User: The target is a RelE/StbE family addiction module toxin from Treponema: MANNWIVEFYETKAGEKPSLDFINTLEIKLKAKVFRDLGLLENKGNELRLPYSQHIDDGIFELRTIQGNNIVRHLYFFIIEKKIIITHGFRKKTQKTPLSEIQRAKDYRTDYLNRNLEAGGKK

The starting binder is a nanobody: QVQLQESGGGLVQPGGSLRLSCAASGSVSSSSLMGWYRQAPGKQREPVAISIGEDITLYAEPVKGRFTISRDNAQNKVYLQMNSLKPEDTAVYYCWLEDLLTQEESWGQGTQVTVSS

The predicted pose of the binder on its target:
Amino acid sequence: MANNWIVEFYETKAGEKPSLDFINTLEIKLKAKVFRDLGLLENKGNELRLPYSQHIDDGIFELRTIQGNNIVRHLYFFIIEKKIIITHGFRKKTQKTPLSEIQRAKDYRTDYLNRNLEAGGKK
Amino acid sequence: QVQLQESGGGLVQPGGSLRLSCAASGSVSSSSLMGWYRQAPGKQREPVAISIGEDITLYAEPVKGRFTISRDNAQNKVYLQMNSLKPEDTAVYYCWLEDLLTQEESWGQGTQVTVSS
């Protein structure tokens, strides 16, 4: 099988895209590095490692983008068919990813999977 | 190790156009960041336009709608089409690349753009 991954931004039921909204708040160079790191994720998928990515908790992964003193994180998860769903991004304020951000990603994952006919119901 | 060479700068009247070119030599990944920065006299070097891969381009607010970055990955070149030039665009323009794997930055020597009547 080809090593081609599809990266998608999670969309709420209301049509909001939390990750894209966050990315659009970033200054141009940091935004560019986020898109570069998303490109690395699309290319490498589950093979992406530190310093770019790590597993955080229960299938939630963290993409790490650093530009000087600016550090942003994007949380994501994998689904079938080599798909990666980016739930949201945030600025790093503490060394460990806050439990609230992890829970937010899990809540978004639950919402995505409850509409799961997208991933499973097509078969 | 990447070396960058700019060309295409010069003197132009307000409202005019210029096209900058930058050739990269050495090993350049198609996923590397390439783009243009500029530095006006007495100011800090600032980003102007950045190309990410094949499809994504980002622009600084003062140049949106007037400048277009494009990239030729086969030839390892990046271009900046500058239209509707204003005196405020007067600066040395630097080609810039950040390597995908090492995150090392490479800079060209710069090309002067002067917008003056």

Where does it sit?

Expert: It covers a helical surface of the target, where Ile28, Ala32 and Phe35 form a hydrophobic patch beside the positively charged Lys29, Lys31, Lys33 and Arg36. Numbering is sequential along each chain and follows no antibody scheme. All structures and outcomes here are model predictions, untested by experiment.

User: What does E105Q do?

Expert: Glu105, in the binder's CDR3, forms a salt bridge with target Lys29. With glutamine there, predicted affinity falls sharply from the start, and the binder cannot be placed reliably. Glutamine has nearly the same shape but is neutral, so the lost charge is the likely cause.

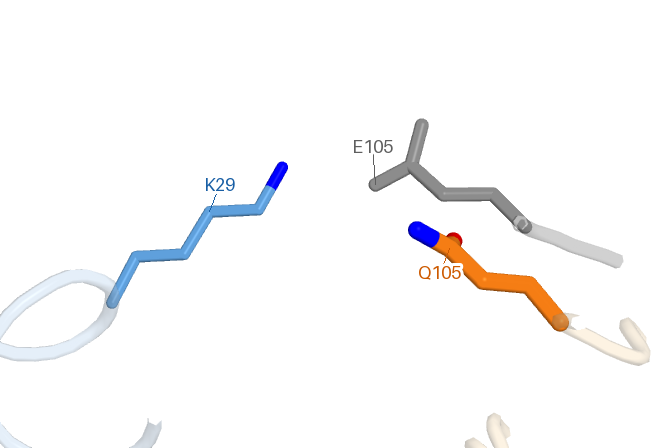
E105Q beside target Lys29, with the old side chain gray, the new one orange and target residues blue. Each close-up shows one of several predicted models, with close polar atoms joined by dashes; the discussion ignores those that don't recur across predictions.

User: And E98F?

Expert: Glu98, also in CDR3, pairs with target Lys33 and Arg36. The design scores far below the start. Its pose is uncertain, but a phenyl ring presumably cannot replace a carboxylate between positive charges.

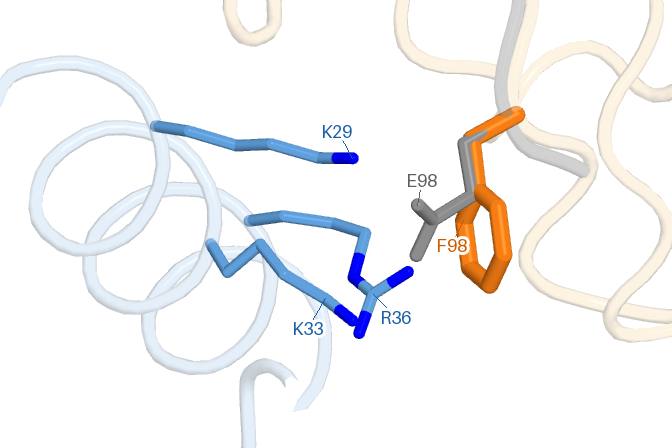
E98F laid onto the earlier design's pose, with target Lys29, Lys33 and Arg36.

User: What about E98L/Q103I?

Expert: Along with Glu98, this replaces CDR3's Gln103, which hydrogen-bonds to target Lys33 and rests against Arg36. The predicted effect is strongly negative, and no dependable pose emerges. Those basic residues probably miss their polar partners, though the two substitutions cannot be judged separately.

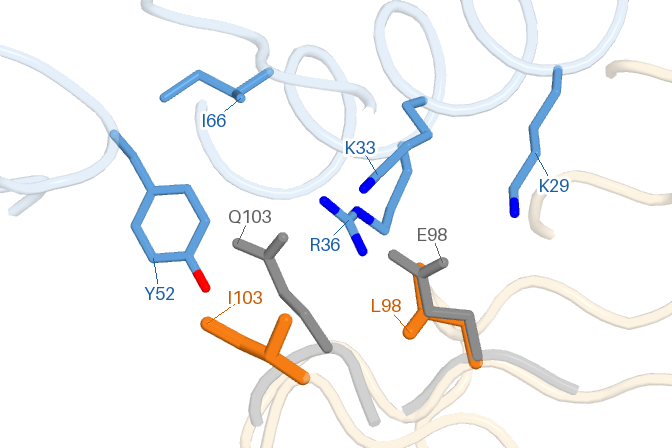
E98L/Q103I laid onto the earlier design's pose, with target residues including Lys29, Lys33 and Arg36.

User: How does S31F/Q103N fare?

Expert: Ser31 in CDR1 only grazes target Arg36, while Gln103 meets target Lys33 and Arg36. Predicted affinity increases, making this the running best. Phe31 lies against target Gly39 and Leu40, Asn103 makes only faint contact, and binder Glu98 loses its salt bridge to Arg36. Burying the new ring may outweigh the polar losses, but the gain belongs to the pair.

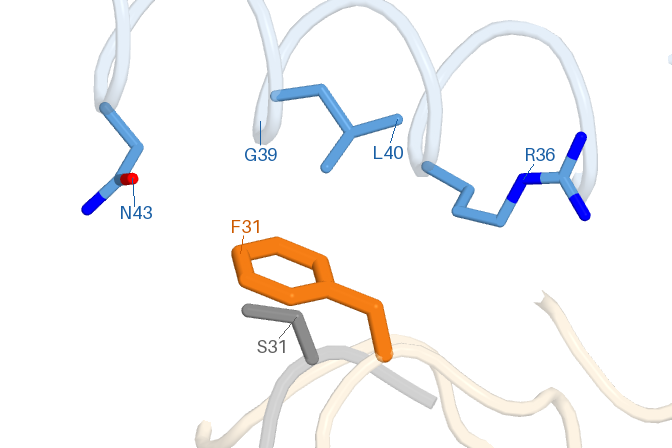
S31F with target Arg36, Gly39, Leu40 and Asn43.

User: What happens on adding L100Y?

Expert: Leu100 in CDR3 leans on target Arg36 and Leu40. The design scores above the running best, so the substitution is carried forward. Tyr100 sits against Leu40. Its broad ring may cover that hydrophobic side chain better, although no added contact explains the gain.

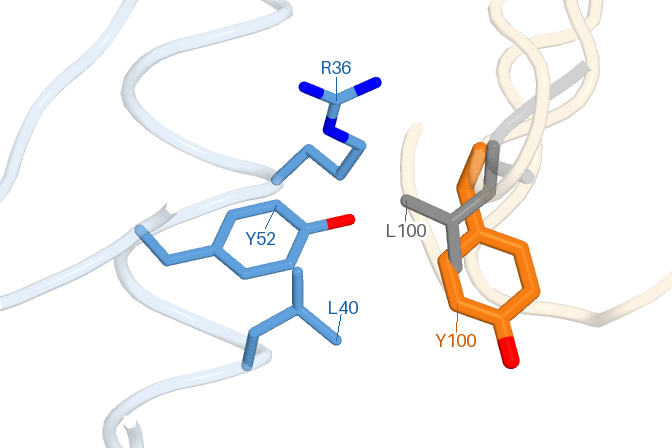
L100Y with target Arg36, Leu40 and Tyr52.

User: What does E98N do?

Expert: In the running best, Glu98 forms salt bridges with target Lys29 and Lys33. Predicted affinity decreases steeply. Asn98 only brushes Lys33 and Arg36, and binder Ile50 loses contact with Lys29, though binder Asn103 gains a hydrogen bond to Lys33. Polarity alone seems insufficient at 98, which probably needs glutamate's charge and perhaps its reach.

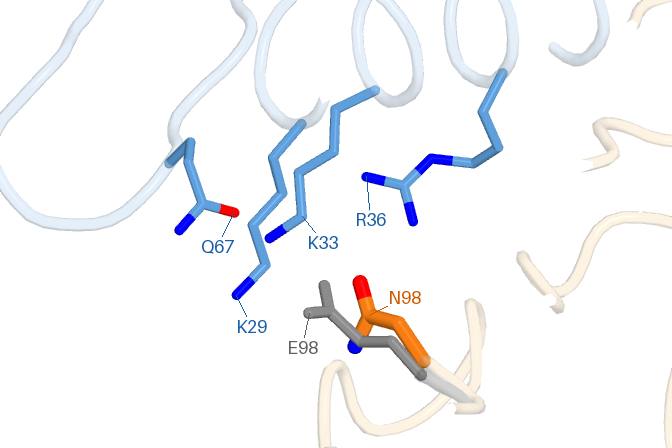
E98N with target Lys29, Lys33, Arg36 and Gln67.

User: And I56V/Y59W?

Expert: Both are in CDR2, where Ile56 touches target Phe35 and Tyr59 scarcely reaches target Ile28. By the score, the design is inferior to the running best. Both new residues keep those contacts, while binder Tyr100 gains target Arg36 and binder Ile50 loses Ile28. Looser packing over the hydrophobic patch could be responsible, but neither substitution is isolated.

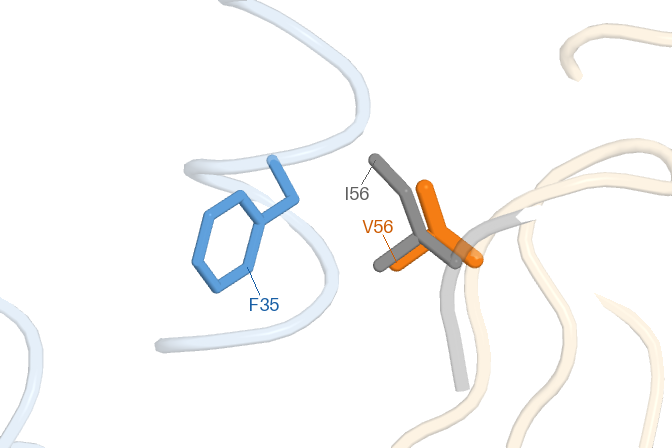
I56V with target Phe35.

User: What about L58V/E105V?

Expert: Leu58 in CDR2 nestles among target Ile28, Lys31, Ala32 and Phe35, and Glu105 pairs with target Lys29. Predicted affinity falls relative to the running best. Val58 keeps the same neighbours, whereas Val105 has no stable partner. The missing salt bridge and the smaller side chain at 58 may both contribute. The contacts do not explain why this costs less than E105Q did in the starting design.

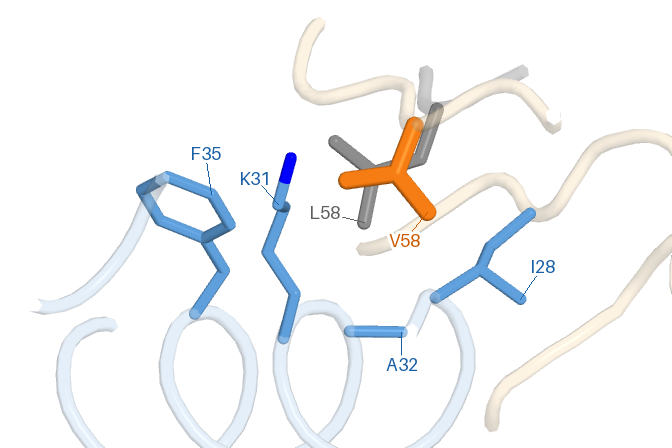
L58V with target Ile28, Lys31, Ala32 and Phe35.

User: How does F31V compare?

Expert: Binder Phe31 spans target Gly39, Leu40 and Asn43 in the running best. The predicted effect is negative. Val31 reaches only Leu40, which suggests that a hydrophobic side chain here must also be large enough to cover this stretch of helix.

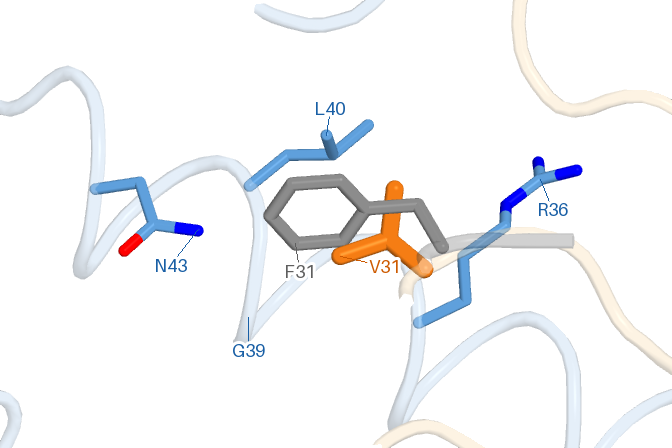
F31V with target Arg36, Gly39, Leu40 and Asn43.

User: What happens with L33F?

Expert: Leu33 in CDR1 fits against target Ala32 and Arg36. The design scores far below the running best and has no trustworthy pose. Phenylalanine is still hydrophobic, so the likely trouble is a ring too bulky or rigid for the space.

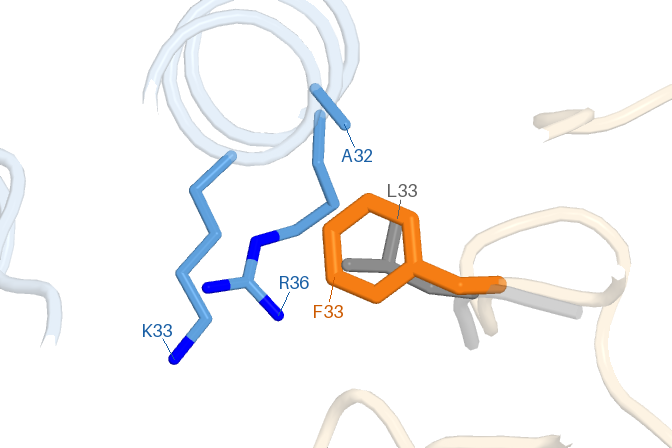
L33F with target Ala32, Lys33 and Arg36.

User: And E98Y?

Expert: This replaces the glutamate that bridges target Lys29 and Lys33. Predicted affinity falls far below that of the running best, and the binder's placement is uncertain. As with the other replacements at 98, the negative charge is gone, and a hydroxyl apparently cannot stand in for it.

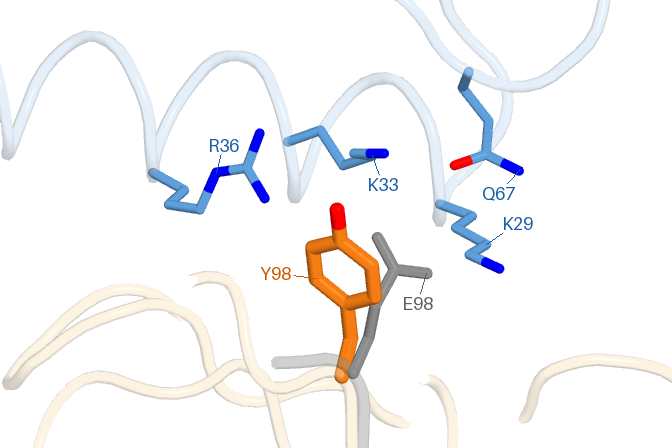
E98Y laid onto the earlier design's pose, with target Lys29, Lys33, Arg36 and Gln67.

User: What does L58E do?

Expert: Binder Leu58 contacts target Lys31 as well as Ile28, Ala32 and Phe35. Predicted affinity decreases against the running best. Glu58 retains those contacts and even forms a salt bridge with Lys31. Stripping water from a carboxylate to set it against a hydrophobic patch probably costs more than the ion pair returns.

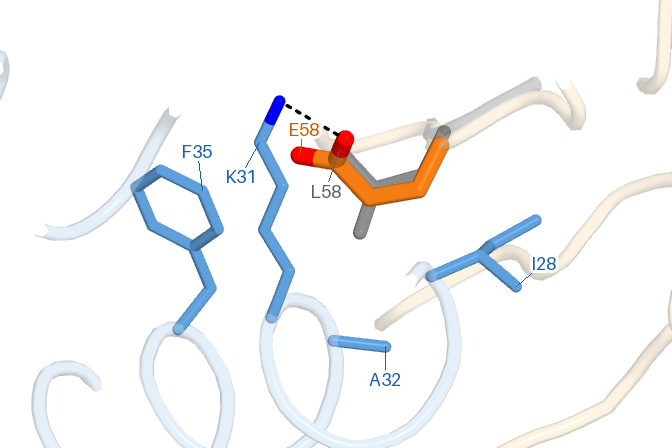
L58E with target Ile28, Lys31, Ala32 and Phe35.

User: What about F31E/I52W?

Expert: Phe31 covers target Gly39, Leu40 and Asn43, and Ile52 in CDR2 rests on target Ala32 and Arg36. The design scores below the running best. Glu31 keeps Leu40 and hydrogen-bonds to Asn43, while Trp52 meets Arg36 and Gly39 but leaves Ala32. Losing either the ring at 31 or the close fit at Ala32 could account for the result.

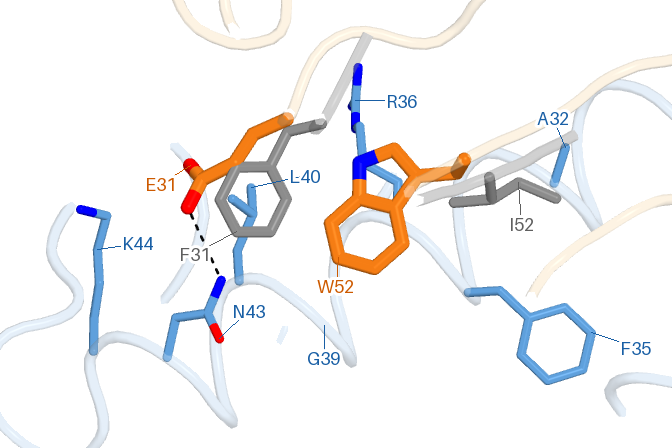
F31E/I52W with target residues including Ala32, Arg36, Gly39, Leu40 and Asn43.

User: How does L33Q fare?

Expert: The binder gives up the leucine lying against target Ala32 and Arg36. By the score, this is far inferior to the running best, and the prediction settles on no clear pose. Taken with L33F, it suggests that the position needs both leucine's shape and its nonpolar character.

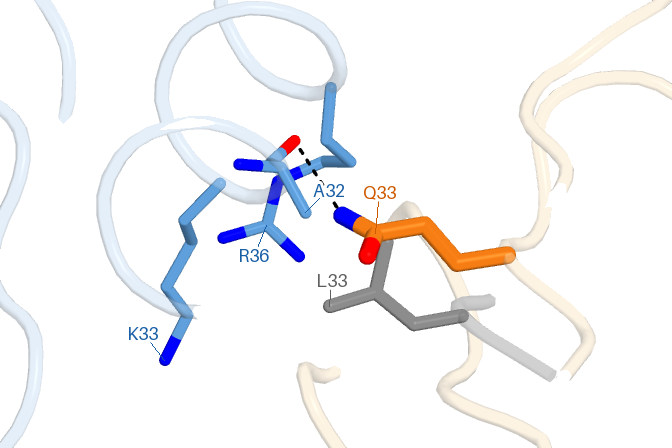
L33Q with target Ala32, Lys33 and Arg36.

User: And L58T/N103Q?

Expert: Leu58 sits on the target's hydrophobic patch and Lys31, while Asn103 skims target Lys33 and Arg36. Compared with the running best, the predicted effect is strongly negative. Both new residues keep the same neighbours. Binder Phe31 and Leu33 gain contacts with Arg36 and Lys33 respectively, but binder Lys64 comes close to target Lys31. That repulsion and a small, polar residue at 58 are plausible causes, though a share for Gln103 cannot be excluded.

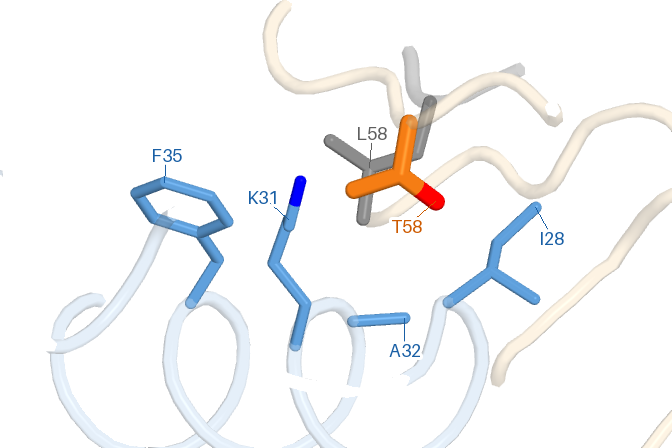
L58T with target Ile28, Lys31, Ala32 and Phe35.

User: What does I52V do?

Expert: Binder Ile52 lies against target Ala32 and Arg36. Predicted affinity rises, and this becomes the running best. Val52 keeps both contacts and adds target Phe35, while binder Phe31 loses touch with target Gly39. A side chain one carbon smaller may let CDR2 settle more snugly on the helix.

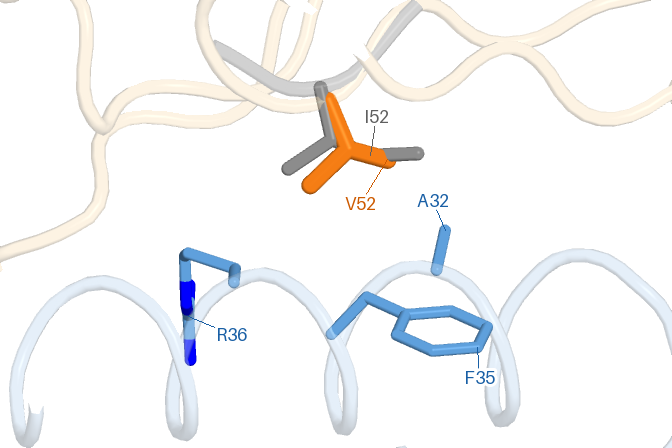
I52V with target Ala32, Phe35 and Arg36.

User: Which design is best overall?

Expert: The one carrying S31F/I52V/L100Y/Q103N. It scores far above the start, and its interface is predicted with confidence.

Its sequence is: QVQLQESGGGLVQPGGSLRLSCAASGSVSSFSLMGWYRQAPGKQREPVAISVGEDITLYAEPVKGRFTISRDNAQNKVYLQMNSLKPEDTAVYYCWLEDYLTNEESWGQGTQVTVSS

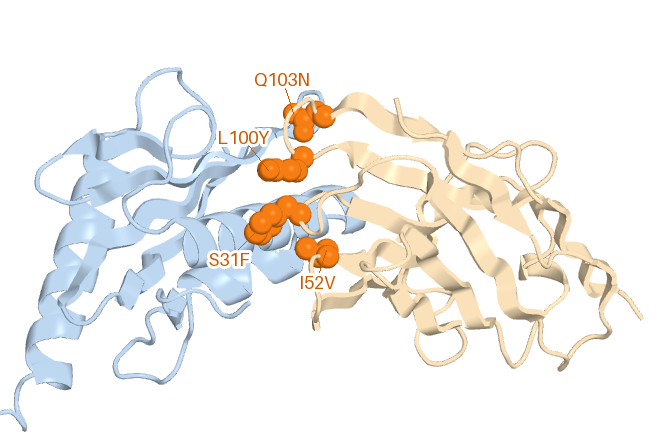
The whole final complex, with the target pale blue, the binder pale orange and side chains that differ from the start as orange spheres.

User: What does this target want from a binder?

Expert: The predictions favor negative charges beside a closely fitted hydrophobic surface. In CDR3, that means glutamate at 98, facing target Lys29 and Lys33, and at 105, facing Lys29.

Over the target's Ile28, Ala32 and Phe35, they favor moderately sized aliphatic side chains: binder Leu33, Val52 and Leu58, supported by Ile50 and Ile56. Binder Pro47 and Trp96 also touch target Ile28 and Lys29 respectively, though they, like Ile50, are never varied. Around target Leu40, they favor aromatic rings at binder positions 31 and 100. Binder Asn103 is carried along with no separate evidence of benefit.

They disfavor neutralizing either glutamate, putting a ring or a polar group at 33, and shrinking Phe31. They also disfavor a charge at 58, even one that makes a salt bridge, and no design with a smaller residue there scores as well as its leucine-bearing parent.